# Mutational analysis of a minibinder against a Cro/CI family transcriptional regulator

The target is a Cro/CI family transcriptional regulator from Pseudomonadota.

Target sequence: MTEGQAPVLRHLAANLKRLRQRAGLSQEQLSRLSGVSRRMLVGMEAGDSNVSLSTLDKVAAALGVLLPDLITDRSENPPRPVLAWTGRHRGSEAHLLQSVPASQLAELWEWVLMPGESYTSAADPAGWYEMVLVIEGELEITFADRVERLGPGQTLSYRSDRPFDYRPAADARVRFIRNVVI

Starting binder sequence: DKRYYIRKFENGDGSINLLVNEKKFDKEVTKEIIKRIDEVLEELKQDLEELFVSKVYKEGGEAVLILENDDVVVTLRFYKGIILIKIKEKR

Folding the sequences together gives this model.
């Protein structure tokens, strides 16, 4: 499988073939199980098919794997910060640093808001709590009925089941840790 | 008892992030992801056309899947227990 292919999808094709063969399935058998045509599966394994998300879902389900398994083996990836939000001002960012089981879930975040930036948080479900710790700068948290201001080393815990806003309280960036507890 | 949590963020450039935090394995999570992507596309007033794989690679240990149609790019990054989904209009 070397000459005549110029597929951007080579890794997907190779992983699909490997997973199918590991399952002991012919392309025809996988076609029947997934509901994806045999022609499409042949093309996918050759790197020639225009593969949709819905087709990937069907094939993953038929192989008994999750969508990322079609792309790579993620079994030993270490946790890494996840950049989940960027603001309007360069440097305003939110990273999920850690997440652990708790009653439901606990998350640890690092937030940076540059001067002029703000972030509006919609109400979380009942029973959600947050704790913040300011590392650098000053944080203003606005609730419907009050405003809280925190400087370095200061903390606040609050229920997050109502809307609130974050913003720098001064004309300087603020960096803070946000812990979400569910 | 939920098996995953999904958070939505609106980025400063107008793109939308969906952060999927997998508490426990759930084979139905992919169907929920597709549903939430469709909801975002409706909010952006896009037609719900099929999304096709345009690129698959690995970067820094994280698998990356890029899906496209004529109007949008959807990028999925797969971390341990986390799926980060970025939806951006091509305009």
């Amino acid at each position: 499988m070397t000459e005549g292919q110029a597929p951007v999808l080579r890794h997907l094709a190779a992983n699909l073939k490997r997973l199918r063969q590991r399952a002991g399935l012919s392309q025809e058998q996988l076609s029947r199980l997934s509901g994806v045509s045999r022609r499409m599966l042949v093309g996918m394994e050759a790197g020639d098919s225009n593969v949709s998300l819905s087709t990937l879902d069907k094939v993953a389900a038929a192989l008994g794997v999750l969508l990322p398994d079609l792309i790579t083996d993620r079994s030993e990836n270490p946790p890494r910060p996840v950049l989940a939000w960027t603001g309007r001002h360069r440097g305003s960012e939110a990273h999920l640093l850690q997440s652990v089981p708790a009653s439901q879930l606990a998350e640890l975040w690092e937030w940076v808001l540059m001067p002029g930036e703000s972030y509006t948080s919609a109400a979380d479900p009942a029973g959600w709590y947050e704790m913040v710790l300011v590392i650098e700068g000053e944080l203003e948290i606005t609730f419907a009925d009050r405003v809280e201001r925190l400087g370095p080393g200061q903390t606040l815990s609050y229920r997050s089941d109502r809307p609130f806003d974050y913003r720098p309280a001064a004309d300087a960036r603020v960096r803070f840790i946000r812990n979400v507890v569910i | 008892d939920k098996r995953y949590y999904i958070r939505k963020f609106e980025n400063g450039d107008g793109s939308i992030n969906l952060l999927v935090n997998e508490k426990k394995f759930d084979k139905e999570v992919t169907k929920e992801i597709i549903k939430r992507i469709d909801e975002v596309l409706e909010e952006l007033k896009q037609d719900l056309e099929e999304l096709f794989v345009s690129k698959v690679y690995k970067e820094g240990g994280e698998a990356v899947l890029i899906l496209e149609n004529d109007d949008v790019v959807v990028t999925l990054r797969f971390y341990k227990g986390i799926i980060l989904i970025k939806i951006k209009e091509k305009r």

All structures and outcomes below are computed by a prediction model rather than measured, so real binding may differ.

1. R7P/F78L is predicted to strengthen binding relative to the starting design and becomes the incumbent. In a binder loop, R7 forms salt bridges with target E107 and D124 and lies against W128 and V180, but it also sits near the like charge of R178. Proline keeps no consistent contact there, while the binder's nearby Y5 shifts its hydrogen bond from target Q104 to E107. On binder strand 5, the smaller leucine at position 78 retains the phenylalanine's contacts with target P68 and I71 and gives up L67. Relief of charge repulsion, a stiffer loop or a better fit of leucine could each contribute, but the two mutations are not tested apart.

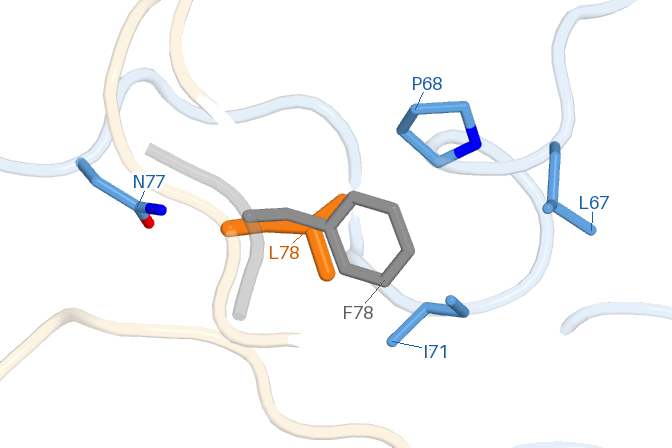
F78L is shown near target L67, P68, I71 and N77, with the old side chain in gray, the new one in orange and target residues in blue. Only one of the repeated predictions is pictured each time, with dashes for its possible hydrogen bonds; a bond that most other predictions lack is treated as absent in the text.

2. F25Y/K27N scores about level with the incumbent and is not kept. Tyrosine at binder loop position 25 rests against target L66, which the phenylalanine only grazes. In helix 1, asparagine brushes target A61, V65 and L66, engaging little more than the lysine does. Elsewhere, binder E22 gains a salt bridge with target R74, while K23 loses contact with target P101. The gains and losses may simply offset each other.

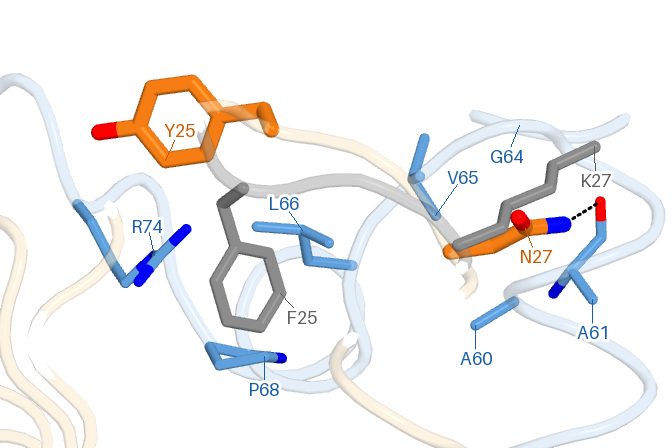
K27N and F25Y are shown with target A60, A61, G64, V65, L66, P68 and R74.

3. K58R leaves predicted binding essentially unchanged, and the incumbent stands. The lysine, on binder strand 3, pairs with target D73. Arginine instead forms a salt bridge with E76 and a hydrogen bond to T72. Both side chains are long and positively charged, and this acidic target loop appears to accommodate either one.

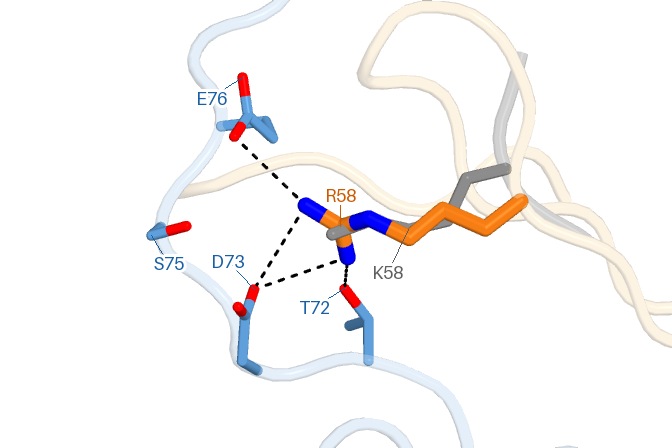
K58R is shown with target T72, D73, S75 and E76.

4. N11E scores far below the incumbent and is discarded. The asparagine, on binder strand 1, hydrogen bonds to the backbone of target T86, and its neighbors E10 and G12 bond to W85 and T86. With glutamate, the model finds no reliable placement for the binder, so new contacts cannot be assigned. A plausible cause is that glutamate is longer, charged and unable to donate a hydrogen bond from its side chain, making it a poor substitute for an amide along this target strand.

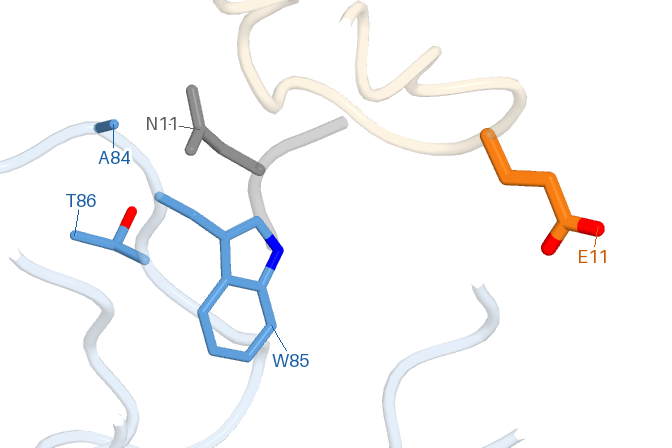
N11E is shown near target A84, W85 and T86, with the variant superimposed on the earlier design's pose.

5. E49D performs on a par with the incumbent in silico and is not adopted. In the binder loop before strand 3, glutamate hydrogen bonds to target S54. Aspartate keeps the charge but is one methylene shorter and only skims that serine. The hydrogen bond itself therefore seems dispensable, at least while the side chain remains acidic.

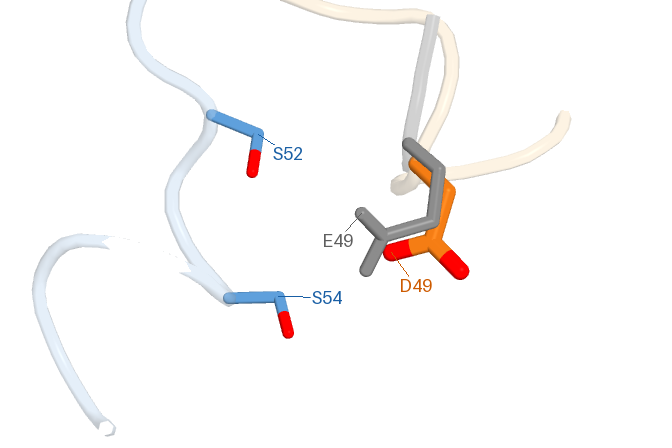
E49D is shown with target S52 and S54.

6. E49L is predicted to weaken binding, so the glutamate stays. Leucine cannot hydrogen bond to target S54 and makes only glancing contact with it and with S52. Because aspartate also gives up the bond without penalty, that loss alone is an unlikely explanation. More probably, a hydrophobic side chain is poorly suited to a position beside two serine hydroxyls, where it finds little nonpolar surface to cover.

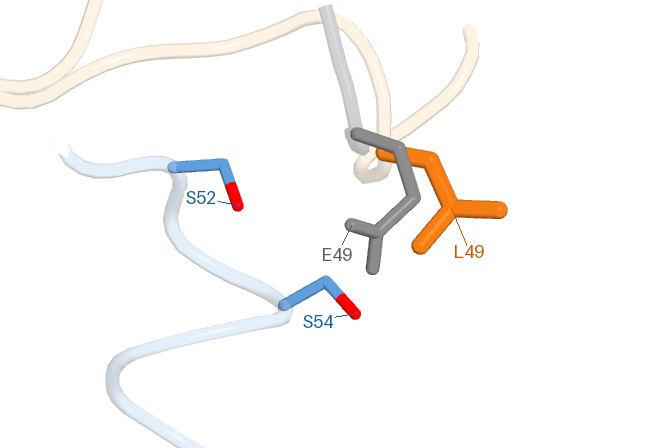
E49L is shown with target S52 and S54.

7. K55R neither stabilizes nor destabilizes the modelled complex appreciably, and the incumbent is retained. Lysine and arginine at this position on binder strand 3 both lie against target V8. The contact presumably uses the aliphatic stem that the two share, so exchanging the charged tip adds nothing.

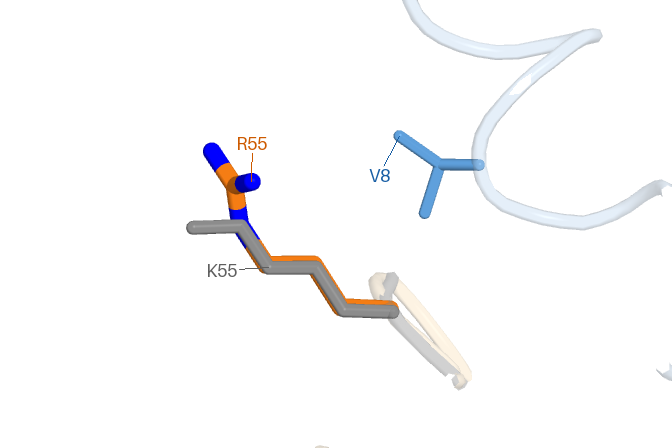
K55R is shown with target V8.

8. Y79W outperforms the incumbent in silico and replaces it. The tyrosine, on binder strand 5, makes only marginal contact with target V82. Tryptophan settles against V82 and also against N77 and P78 in the preceding target loop. Elsewhere, binder V56 gains a backbone hydrogen bond with target V8. As the only mutation, Y79W accounts for the gain, probably because the larger indole covers proline and valine surface that tyrosine leaves underused.

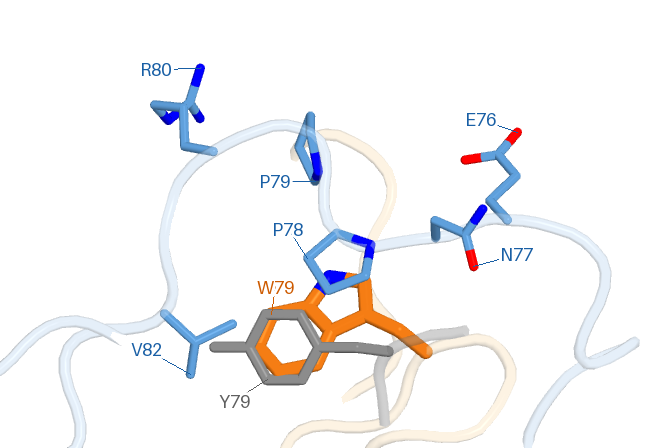
Y79W is shown with target E76, N77, P78, P79, R80 and V82.

9. R3M/K23E is predicted to destabilize the complex relative to the new incumbent and is dropped. Near the binder's N-terminus, methionine preserves the backbone hydrogen bond to target Q104 and the contact with P125, but loses the arginine's hydrogen bond to the A126 backbone. In another binder loop, K23 hydrogen bonds to target S99 and runs along V100, P101 and L105, whereas glutamate reaches only P101. Binder W79 and L84 also lose contact with target V82. Both mutations remove a long basic side chain and its hydrogen bond, so either could be responsible.

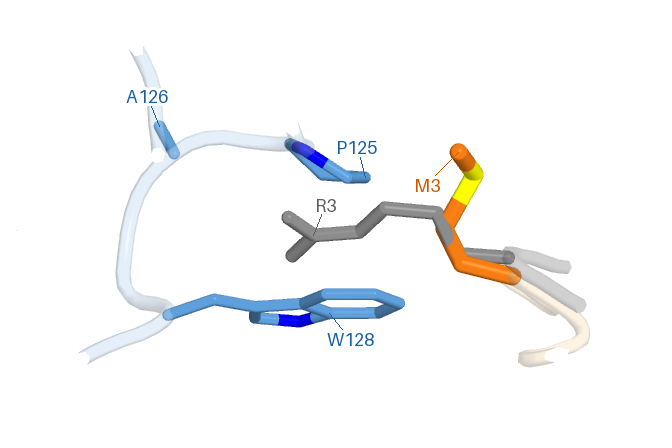
R3M is shown with target P125, A126 and W128.

10. E49L/L78N underperforms the incumbent by a wide margin in silico and is rejected. In the incumbent, binder E49 bonds to target S54 and L78 rests on target P68, but the variant yields no dependable binding geometry. E49L alone carries a smaller penalty in variant 6, which suggests that L78N adds to the damage, although that comparison predates W79. Asparagine would place a polar amide against a nonpolar proline ring and could also disturb the binder's own strand.

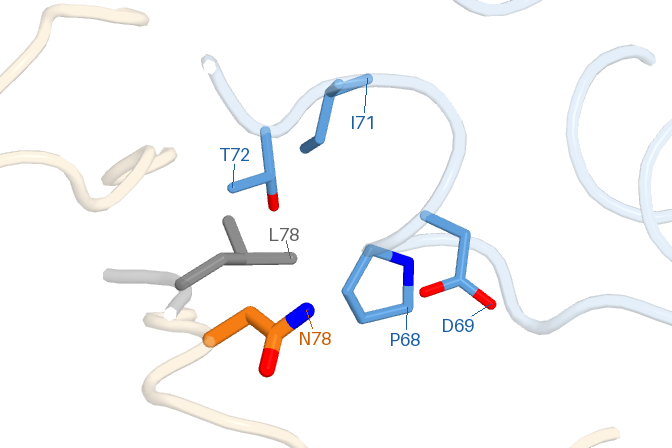
L78N is shown with target P68, D69, I71 and T72.

11. K58S scores below the incumbent and is not carried forward. In this background, the lysine only lightly touches target H11, T72 and D73, and serine is similarly remote from H11 and I71. Binder K80 also loses its backbone hydrogen bond with target E76. The direct contacts explain little, but since arginine is tolerated in variant 3, a long, positive side chain near the acidic target loop may help even without a steady salt bridge.

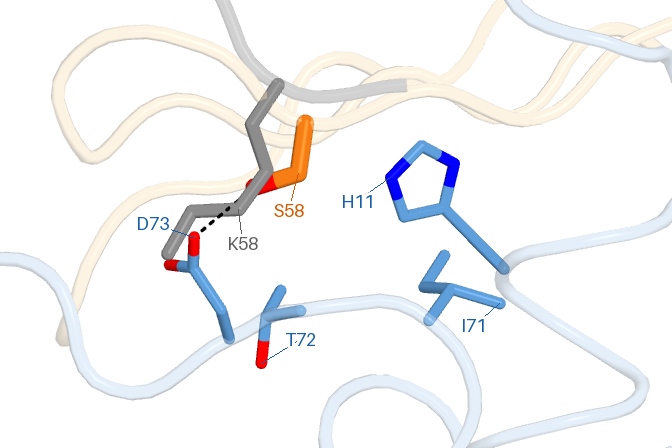
K58S is shown with target H11, I71, T72 and D73.

12. With F52H/L67R, predicted binding weakens, and the incumbent remains. On binder strand 3, F52 covers target N50, V51 and S52, whereas histidine holds no lasting contact. On strand 4, the binder's L67 meets target L53, and arginine trades that hydrophobic contact for a salt bridge with D57. Binder V53 also loses its backbone hydrogen bond and packing with target V51. The new ion pair apparently fails to compensate for the loosened packing and strand pairing, though the share of each mutation is unresolved.

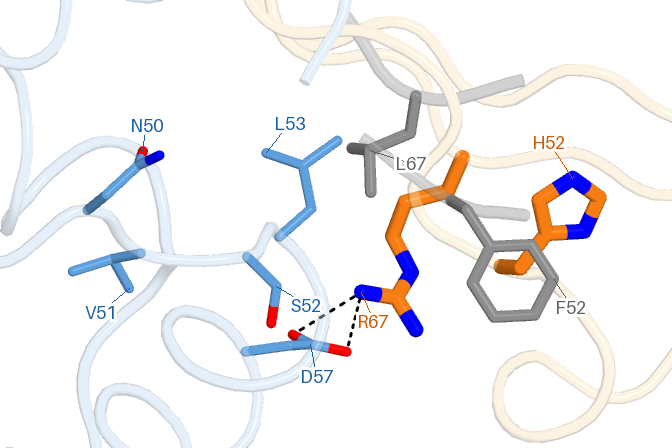
L67R and F52H are shown with target N50, V51, S52, L53 and D57.

13. F9Y/S54G is predicted to destabilize the complex severely and is set aside. F9, on binder strand 1, sits among target A84, W85, W109, W111 and Y119. Tyrosine keeps the aromatic neighbors but loses A84. Binder position 54, on strand 3, has only faint contact with target V8 and L9 as either serine or glycine. Target V82 again loses contact with binder W79 and L84. These modest changes do not explain so large a drop. The added hydroxyl may be costly to bury in the aromatic pocket, or glycine may make the strand too flexible.

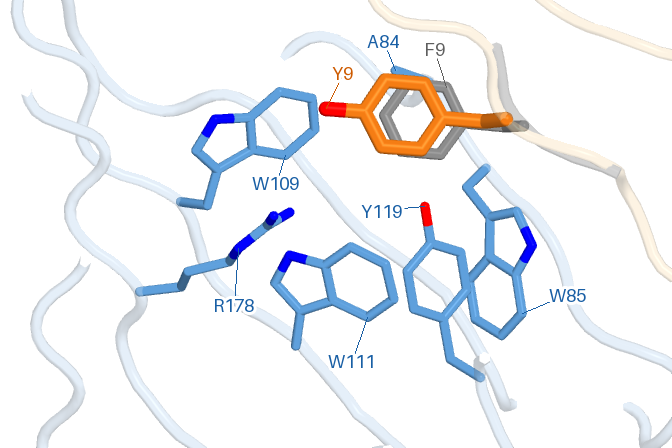
F9Y is shown with target A84, W85, W109, W111, Y119 and R178.

14. L78Y underperforms the incumbent in silico, so leucine is retained. Tyrosine keeps the contact with target P68 and adds T72, but the adjacent binder W79 loses V82, and binder L84 loses A84. The bulkier, more polar ring may shift strand 5 away from its preferred seating. Together with variants 1 and 10, this is consistent with a preference for a medium-sized aliphatic side chain here.

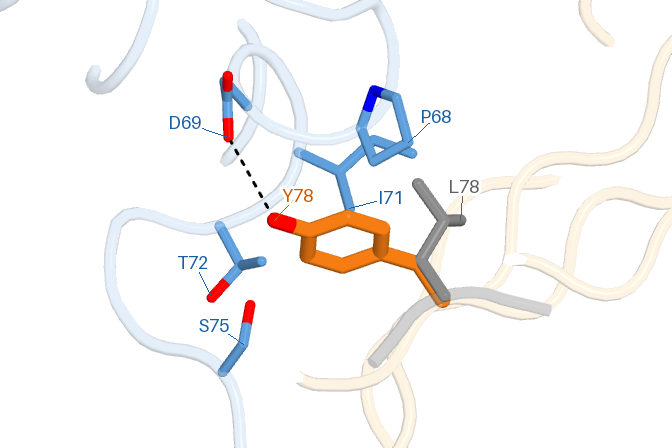
L78Y is shown with target P68, D69, I71, T72 and S75.

15. R3Q/L19F scores below the incumbent and is not kept. Glutamine at binder position 3 still touches target P125 but loses the hydrogen bonds to Q104 and A126. On binder strand 2, phenylalanine extends the leucine's contact with target W109 to V82, A84 and L96. Meanwhile, binder Y5 loses its hydrogen bond to target E107, and W79 loses V82. The larger ring may crowd its neighbors, or the loss of arginine may loosen the N-terminal loop. Both variants that replace R3 fare worse, but each carries a second mutation.

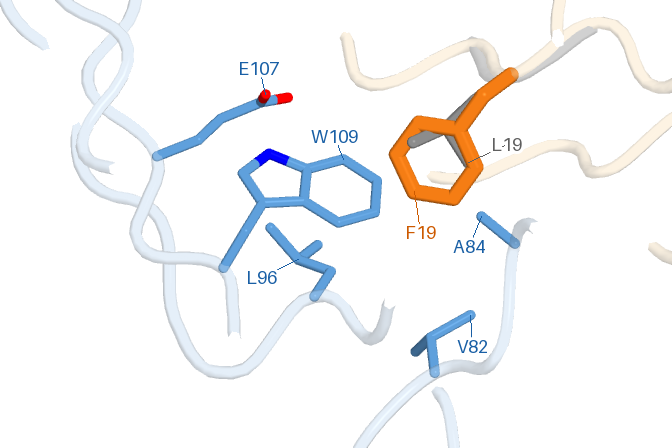
L19F is shown with target V82, A84, L96, E107 and W109.

The best design overall is variant 8, which carries R7P/F78L/Y79W. It scores far above the starting design, and its interface is modelled with confidence.

Final binder sequence: DKRYYIPKFENGDGSINLLVNEKKFDKEVTKEIIKRIDEVLEELKQDLEELFVSKVYKEGGEAVLILENDDVVVTLRLWKGIILIKIKEKR

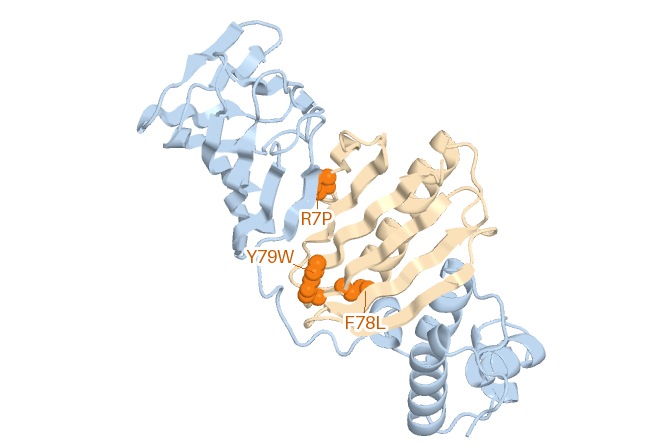
The final complex is shown with the target in pale blue, the binder in pale orange and the side chains that differ from the start as orange spheres.

The predictions favor a binder that combines hydrophobic packing with hydrogen bonds to the target's backbone. On the target's strands, binder F9 fills the aromatic site formed by W85, W109, W111 and Y119, L19 meets W109, and the amide of N11 bonds to the T86 backbone. Binder Y5 and N21 engage target E107, with the long basic side chains of R3 and K23 bonding nearby, while the salt bridges of R7 appear unnecessary. Toward the target's helices, the favored binder residues are nonpolar: F52 and V53 along target V51, L67 against target L53, and L78 against target P68. The clearest single gain comes from a large aromatic side chain, tryptophan, at binder position 79, covering target N77, P78 and V82. Binder position 49 appears to suit an acidic residue, and positions 55 and 58 accept lysine or arginine.

The predictions disfavor glutamate at binder position 11, leucine at 49, serine at 58 and tyrosine at 78. Evidence from paired mutations also argues, less firmly, against more polar residues at 9, 52, 67 and 78, glycine at 54, extra bulk at 19 and removal of the basic side chains at 3 and 23. Added packing or a new salt bridge is not favored when it comes at the expense of established contacts nearby.